The starting design was a 114-residue nanobody set against a largely helical face of a DUF3447 domain-containing protein from Trichomonas vaginalis. Structures and binding effects alike were predicted by scoring computer-built interfaces, and nothing was measured.

Target: MSECLKYHDPNQVCMEHAIISHNIDFVTFLMNEYKLDISLYHCTVFKNLESFYVYFDQTNDINTCFAYSLKFNVTSLFEYFFSLGADIKAKNDCQQTALHCAADNNSKEMAEFLISHGANVNKKR

Starting nanobody: QVQLVETGGGLVQPGGSLRLSCTASGFDIRHQIMTWYRQAPGKQRELVAVIGPISGRANYTDSVRGRFTISRDNTKNMVYLQMNSLKPEDTAVYYCNVLDGNSWGQGTQVTVSS

The predicted pose of the binder on its target:
Amino acid sequence: MSECLKYHDPNQVCMEHAIISHNIDFVTFLMNEYKLDISLYHCTVFKNLESFYVYFDQTNDINTCFAYSLKFNVTSLFEYFFSLGADIKAKNDCQQTALHCAADNNSKEMAEFLISHGANVNKKR
Amino acid sequence: QVQLVETGGGLVQPGGSLRLSCTASGFDIRHQIMTWYRQAPGKQRELVAVIGPISGRANYTDSVRGRFTISRDNTKNMVYLQMNSLKPEDTAVYYCNVLDGNSWGQGTQVTVSS
């Protein structure tokens, strides 16, 4: 049970705590009943794949999910979104491409996959 | 404890059909991307089909597209692979898993030969 519900209606901090604690039932409750947003950033930082997948199911935002996917260190995840037609140059809401995320994760294999499929290694933005 | 149990394999003639089943226990598949992989002797495990969480958007490797159908039953915690128009090159041990999973079942053998 989240402390956030003890004294008042939940807010985005409650959703962040639900994501941090990996409480998928509470995440879906907050989303459905209070229309709180699932933060992809917190999903990636705290390795919450279940909440990330709930976000994808609700939004069908292939390109944004592709751009975030490499931060999870799951080799097949970006291939999944790529197979669904993701734009390899898509940027997340922090203006990062999948190649930027691969570099942040120090993932040589993911970077090589992206380069072989046309990502620009010389682009700085 | 996470467990995945694959069933439904067997020996079939080319052009035949099989339906594979995967029973998951120790976790709820509803919020997971579920997959089927296959591994032929001497080869690496390869992705065959994938189904998204909840209502599930599916995709397939090119060699099985149009012949295989992945599906899920979240109330039974099960995933299926309907395999039609089977070919000798489909011969392999088939495994289900969550997309990022490291817990593998024993798989189910599919052998397609005349």

Numbering runs sequentially along each chain, without an antibody scheme. In CDR1, H31 lay against target I24, E50 and V54, Q32 hydrogen-bonded to target E50, and I33 touched target Y53 and Y80. CDR2 spanned target Y53, D57, Y80, S83 and L84. In CDR3, L99 rested on target S76, L77 and Y80, and D100 on target L49 and V74. Each step mutated the parent, meaning the best nanobody so far.

## Step 1: D28S+H31Y+I54L

In CDR1, D28 had no stable contact and H31 touched target I24, E50 and V54. In CDR2, I54 met target D57. The mutant ranked better and became the parent. Y31 kept the histidine's partners, S28 stayed free, and L54 added target V54. The extra hydrophobic contact may have helped, though no mutation was tested alone.

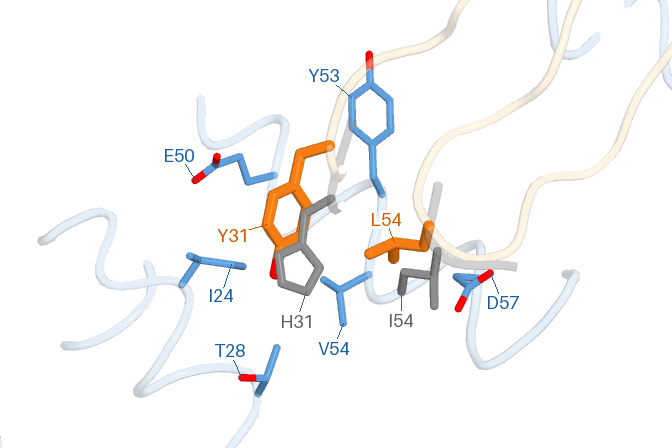
H31Y and I54L with target I24, E50, V54 and D57; old side chains are gray, new ones orange and target residues blue. Throughout, dashed lines are the polar contacts of just the one model drawn; the description keeps to bonds found in a majority of the models.

## Step 2: Y31G+L99I

Y31 covered target I24, E50 and V54, while L99 in CDR3 lay against target S76. The pair was predicted to impair binding. I99 touched target Y80 and made a backbone hydrogen bond to S76, but G31 only grazed target E50 and Y53. Losing the ring's packing was the likelier cost.

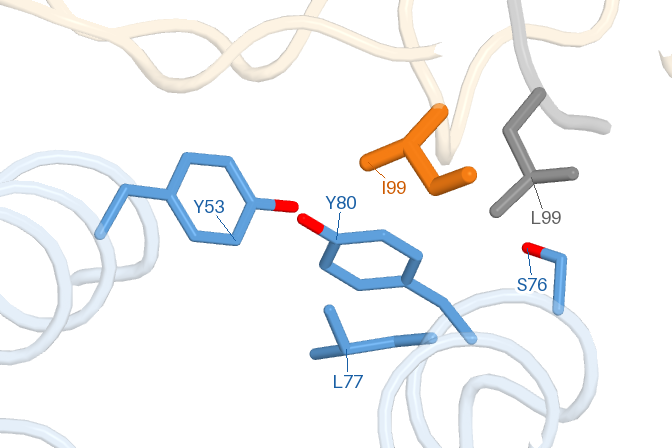
L99I with target Y53, S76, L77 and Y80.

## Step 3: P53R+R57N

Both mutations fell in CDR2. P53 sat on target Y53, and R57 lay along target F56 and L84, with a backbone hydrogen bond to Y80. This variant ranked far worse. It had no reliable pose, so contacts could not explain the result. Proline restricts the backbone, and its removal may have loosened the loop.

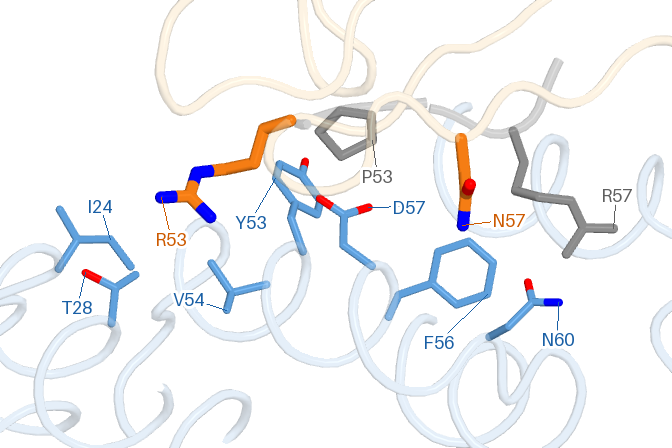
P53R and R57N with target Y53, F56, D57 and N60.

## Step 4: D100G+N102D

In CDR3, D100 hydrogen-bonded to target S76, and N102 had no lasting partner. The result was far superior by the score, and both mutations were carried forward. G100 only brushed target Y53, V74 and S76, and D102 stayed free. Elsewhere, hydrogen bonds formed from binder Q32 to target E50 and from the L99 backbone to target Y53. Binder R57 met target N60, while I33 left target Y80. Removing a charged side chain from a partly hydrophobic patch plausibly let the loop settle, although N102D may have contributed.

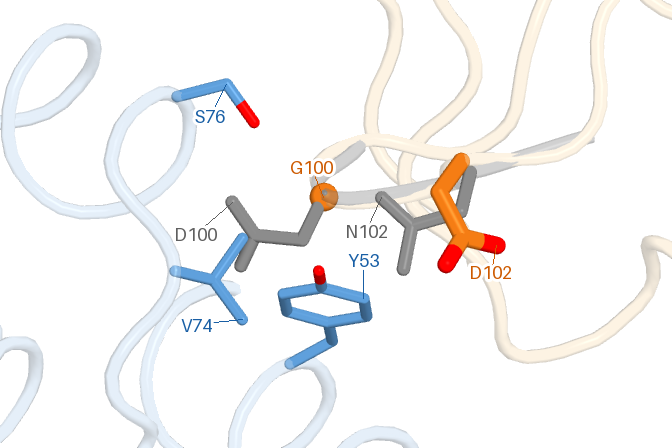
D100G and N102D with target Y53, V74 and S76, the old binder overlaid on the new pose.

## Step 5: Q32L+R57K+G100D

Q32 hydrogen-bonded to target E50, R57 touched target N60, and G100 skimmed target Y53, V74 and S76. Predicted binding was greatly impaired. L32 found no stable partner, and K57 contacted target F56, Y80 and L84. D100 regained its bond to target S76, but binder L99 lost its backbone bond to target Y53. This reversal of step 4 suggested that aspartate disturbed how CDR3 sat.

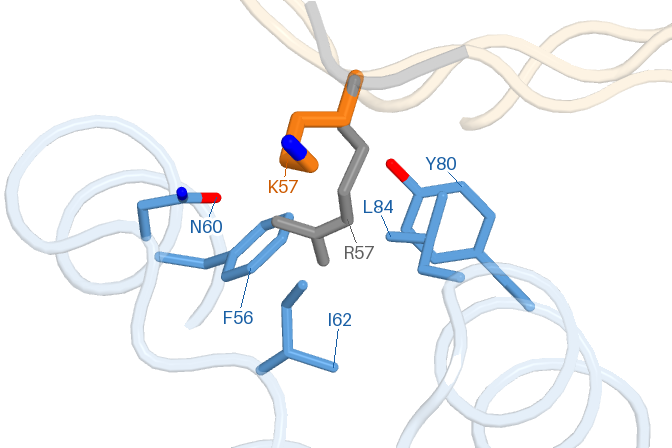
R57K with target F56, N60, Y80 and L84, the old binder overlaid on the new pose.

## Step 6: Y31V

By now Y31 packed against target I24, T28 and E50 and hydrogen-bonded to D25. Valine ranked far worse. It reached only target E50, while binder Q32 lost its bond to that residue and L99 came away from target Y53. Tyrosine's long ring and hydroxyl apparently anchored CDR1 and helped position the rest of the interface.

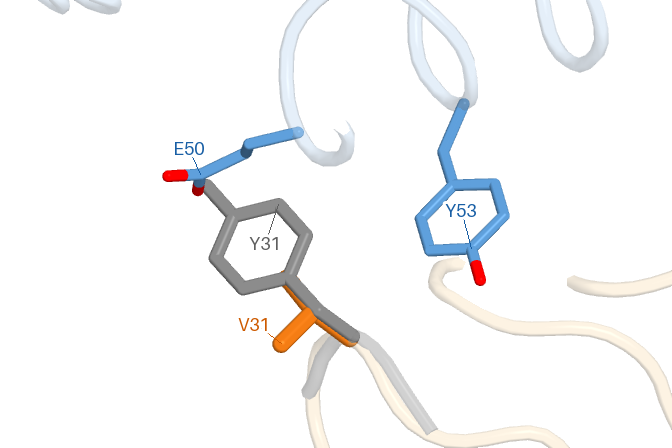
Y31V with target E50 and Y53, the old binder overlaid on the new pose.

## Step 7: Q32L+G100E

Q32 was bonded to target E50, and G100 lay lightly by target Y53, V74 and S76. The mutant was inferior by the score. L32 touched target Y53, and E100 packed against target L49 and Y53, hydrogen-bonding to the latter. Binder L99 switched its backbone bond from target Y53 to S76, and S55 lost one to target D57. Again, an acidic side chain at 100 may have displaced the loop.

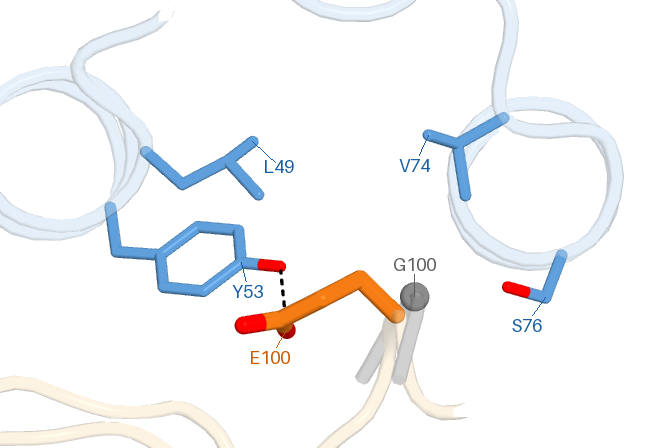
G100E with target L49, Y53, V74 and S76.

## Step 8: I33V+R57Q+N59G

I33 in CDR1 rested on target Y53. In CDR2, R57 touched target N60, and N59 was just within reach of target Y80 and L84. Together the mutations ranked far worse. V33 added target Y80, Q57 met target F56 and L84 and bonded to N60, and G59 made little contact. However, binder P53 left target D57, and L99 traded target Y53 for S76. Those losses may have outweighed the gains, but no single mutation could be blamed.

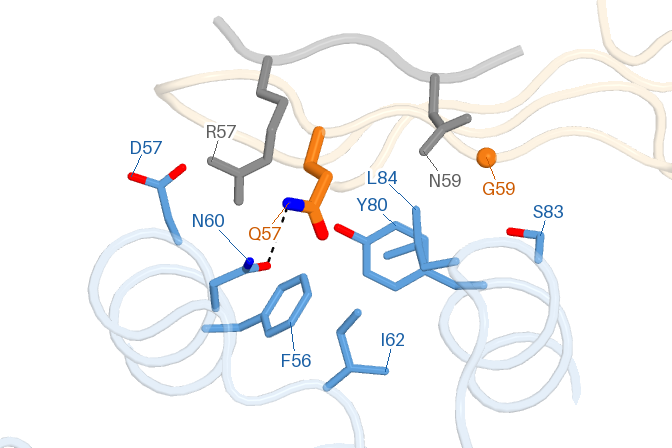
R57Q and N59G with target F56, N60, Y80 and L84.

## Step 9: V98I

V98 in CDR3 had no regular contact with the target. Adding one carbon was predicted to impair binding. I98 made no stable contact either, but the pose shifted. Binder Y31 left target I24, D25 and T28 for Y53, and I33 gained target L77 and Y80. The extra bulk probably acted indirectly, by moving CDR1 off its anchor.

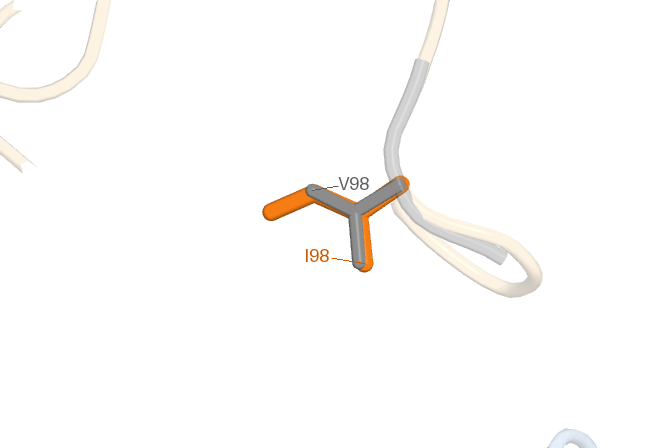
V98I, with no target residue close enough to draw and the old binder overlaid on the new pose.

## Step 10: I33R

I33 packed against the ring of target Y53. Arginine ranked worse, although it touched target Y53, F56 and Y80 and hydrogen-bonded to Y80. Binder N59 also bonded to target Y80, while R57 left target N60. Enclosing a charged group among aromatic rings may have cost more than the new contacts returned.

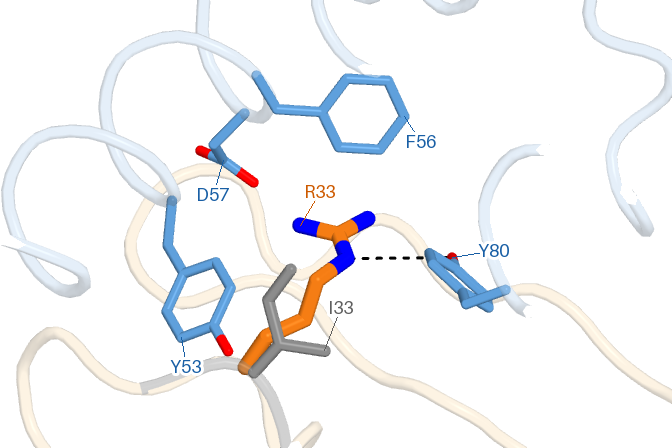
I33R with target Y53, F56, D57 and Y80.

## Step 11: G52R

G52 in CDR2 made only glancing contact with target D57. This mutation was predicted to improve binding and joined the parent. R52 packed along target F56 and D57 and hydrogen-bonded to N60. It seemed to fill unused space, with its positive charge near an acidic residue. Binder N59 gained a bond to target Y80 and R57 drew back from target N60, but both had also happened in step 10, making R52's own contacts the likelier cause.

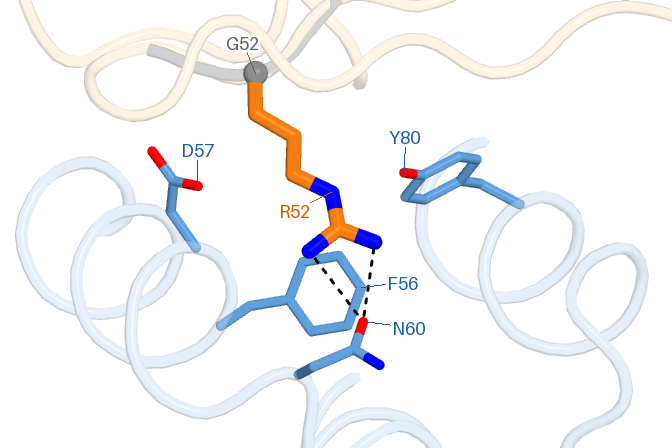
G52R with target F56, D57, N60 and Y80.

## Step 12: Y31I+R57Y

Y31 touched target I24, T28, E50 and V54 and bonded to D25, whereas R57 hardly reached target N60. By the score, the variant was far inferior. I31 lost target D25 and T28, Y57 found no partner, and binder N59 lost its bond to target Y80. A new salt bridge from binder R30 to target D25 did not compensate. As with valine, an aliphatic residue seemed unable to replace the tyrosine.

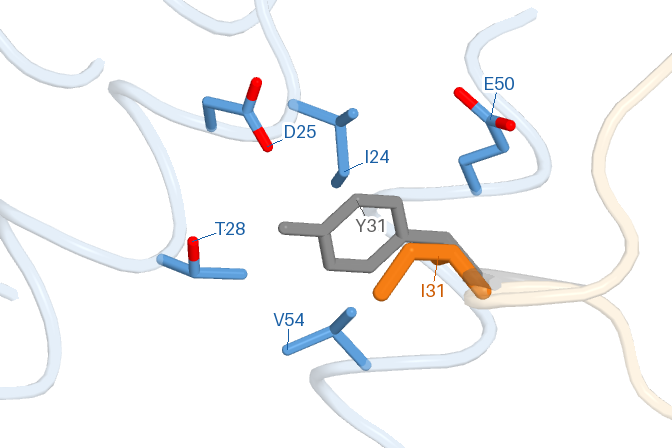
Y31I with target I24, D25, T28, E50 and V54.

## Step 13: I33D

This step returned to I33 and its contact with target Y53. Aspartate ranked far worse. D33 still touched the same ring, so the contacts alone did not explain the drop. A carboxylate there would probably shed water without gaining a charged partner.

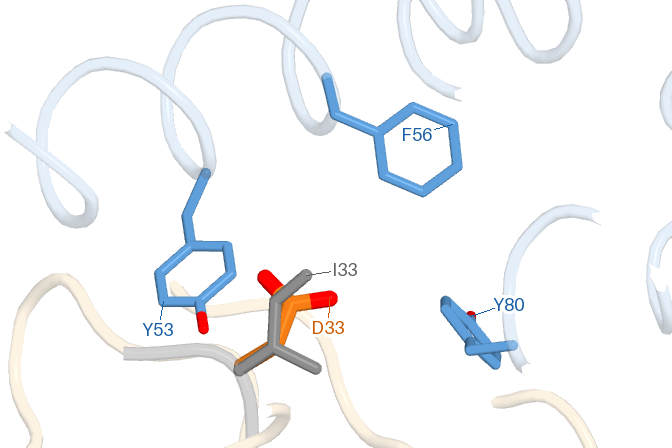
I33D with target Y53, F56 and Y80.

## Step 14: V50I+R52Y+S55N

In CDR2, V50 touched target Y80, R52 engaged target F56, D57 and N60, and S55 bonded to target D57 through both backbone and side chain. The combination was predicted to impair binding. I50 kept its contact, Y52 exchanged the bond to target N60 for one to Y80, and N55 scarcely reached target D57. Binder Q32 lost its bond to target E50, and N59 left target L84. Binder L47, L54 and R57 gained contacts, including a salt bridge from R57 to target D57, but these perhaps could not replace the serine's close hydrogen bonding.

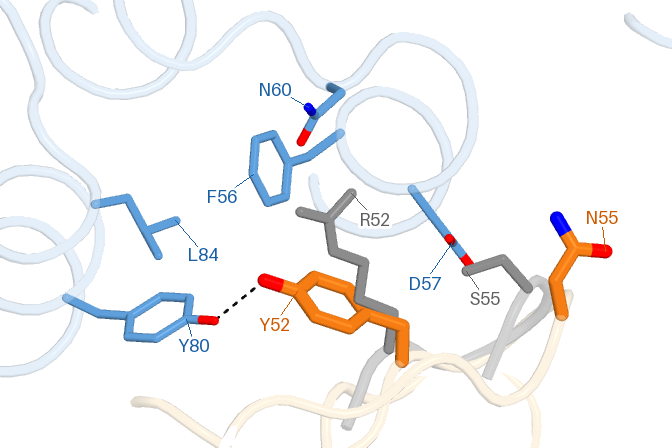
R52Y and S55N with target F56, D57, N60 and Y80.

## Step 15: I33Y

I33, still resting on target Y53, was exchanged for an aromatic residue. The mutant ranked far worse. Y33 touched target Y53, F56 and Y80 and bonded to the backbone of target Y53 and D57, while binder P53 lost target D57. The ring may have crowded CDR2. Together with arginine and aspartate, this suggested a site suited to a medium-sized nonpolar side chain.

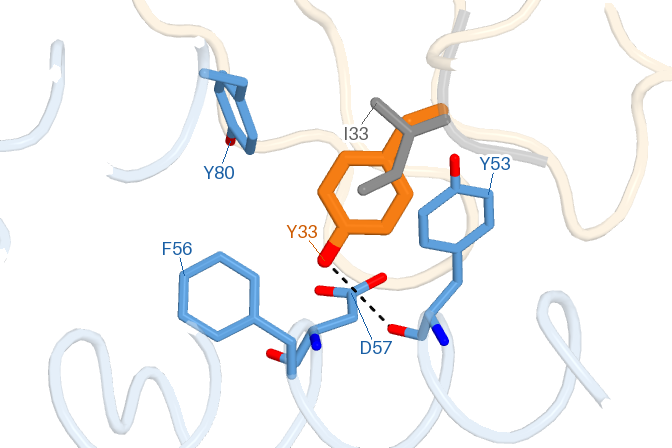
I33Y with target Y53, F56, D57 and Y80.

## Step 16: V50I+S55A+L99D

V50 touched target Y80, and S55 bonded to target D57. L99 lay among target Y53, L77 and Y80, with its backbone bonded to Y53. Predicted binding was severely impaired, and no trustworthy pose emerged. Placing a charge in that hydrophobic patch and removing the serine hydroxyl were both plausible causes.

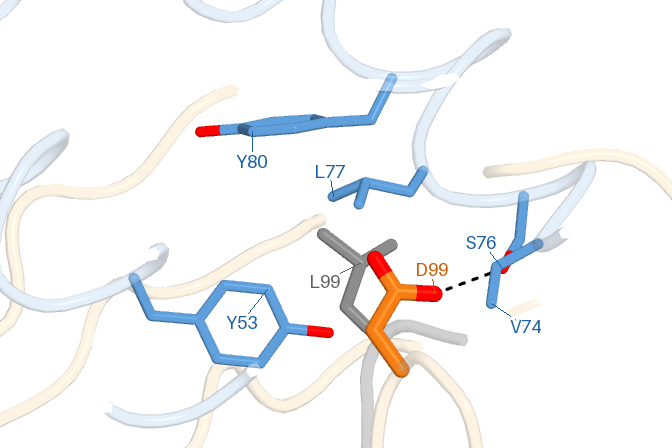
L99D with target Y53, S76, L77 and Y80.

## Step 17: Q32L+R57K

Q32 hydrogen-bonded to target E50, and R57 only grazed target N60. The variant ranked about level with the parent, which was retained. L32 packed against target E50 and Y53, perhaps offsetting the lost bond, and K57 had no stable contact. This tolerance pointed to position 100 as the problem in steps 5 and 7, although their parent lacked R52.

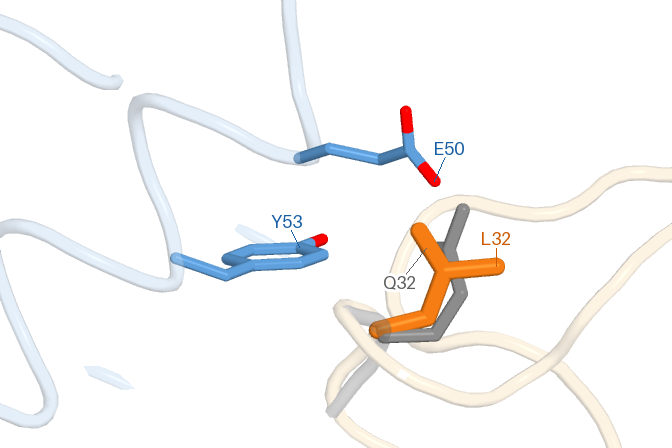
Q32L with target E50 and Y53.

## Step 18: L99S+G100L

L99 packed against target Y53, L77 and Y80. The backbones of L99 and G100 bonded to target Y53 and S76, respectively. Moving the leucine along by one position ranked worse. Both backbone bonds survived, S99 touched only target Y53, and L100 covered target S76, L77 and Y80. Leucine probably fitted the patch better from position 99, or the loop needed glycine's flexibility.

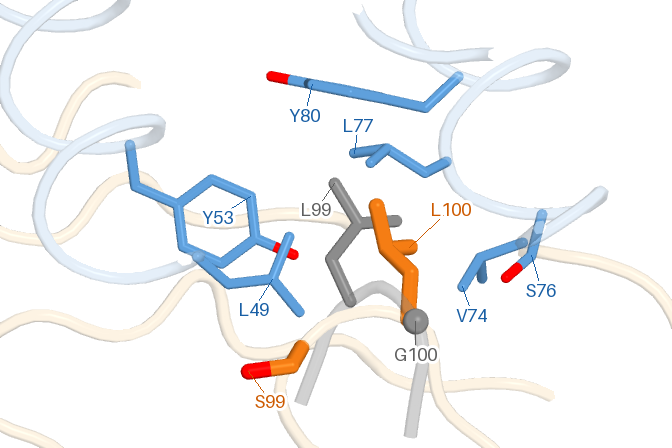
L99S and G100L with target Y53, S76, L77 and Y80.

## The best design and what the target favored

The best design came from step 11 and carried D28S+H31Y+G52R+I54L+D100G+N102D. It ranked far better than the start, and its interface was predicted with confidence.

Final nanobody: QVQLVETGGGLVQPGGSLRLSCTASGFSIRYQIMTWYRQAPGKQRELVAVIRPLSGRANYTDSVRGRFTISRDNTKNMVYLQMNSLKPEDTAVYYCNVLGGDSWGQGTQVTVSS

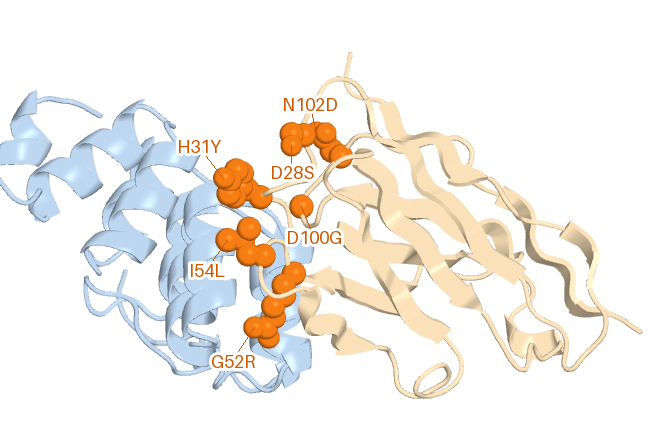
The final complex, with the target pale blue, the binder pale orange and side chains that differ from the start as orange spheres.

In CDR1, the predictions favored tyrosine at 31, covering target I24, T28, E50 and V54 and bonding to D25, and isoleucine at 33 against target Y53. In CDR2, they favored arginine at 52, reaching target F56, D57 and N60. The best design also kept binder P53, L54 and the small, polar S55 around target D57, with binder V50 and N59 at target Y80, though none of these was tested alone. In CDR3, the preferred arrangement was leucine at 99 among target Y53, L77 and Y80, followed by glycine, with backbone bonds to target Y53 and S76. Binder positions 32 and 57 tolerated leucine and lysine together.

The predictions argued against smaller aliphatic residues at 31, charged or aromatic ones at 33, and extra bulk at 98. Less directly, they disfavored polar residues at 99 and adding a side chain at 100, whether acidic or hydrophobic. Extra contacts were a poor guide when they came with a misplaced charge or displaced binder Y31 or L99.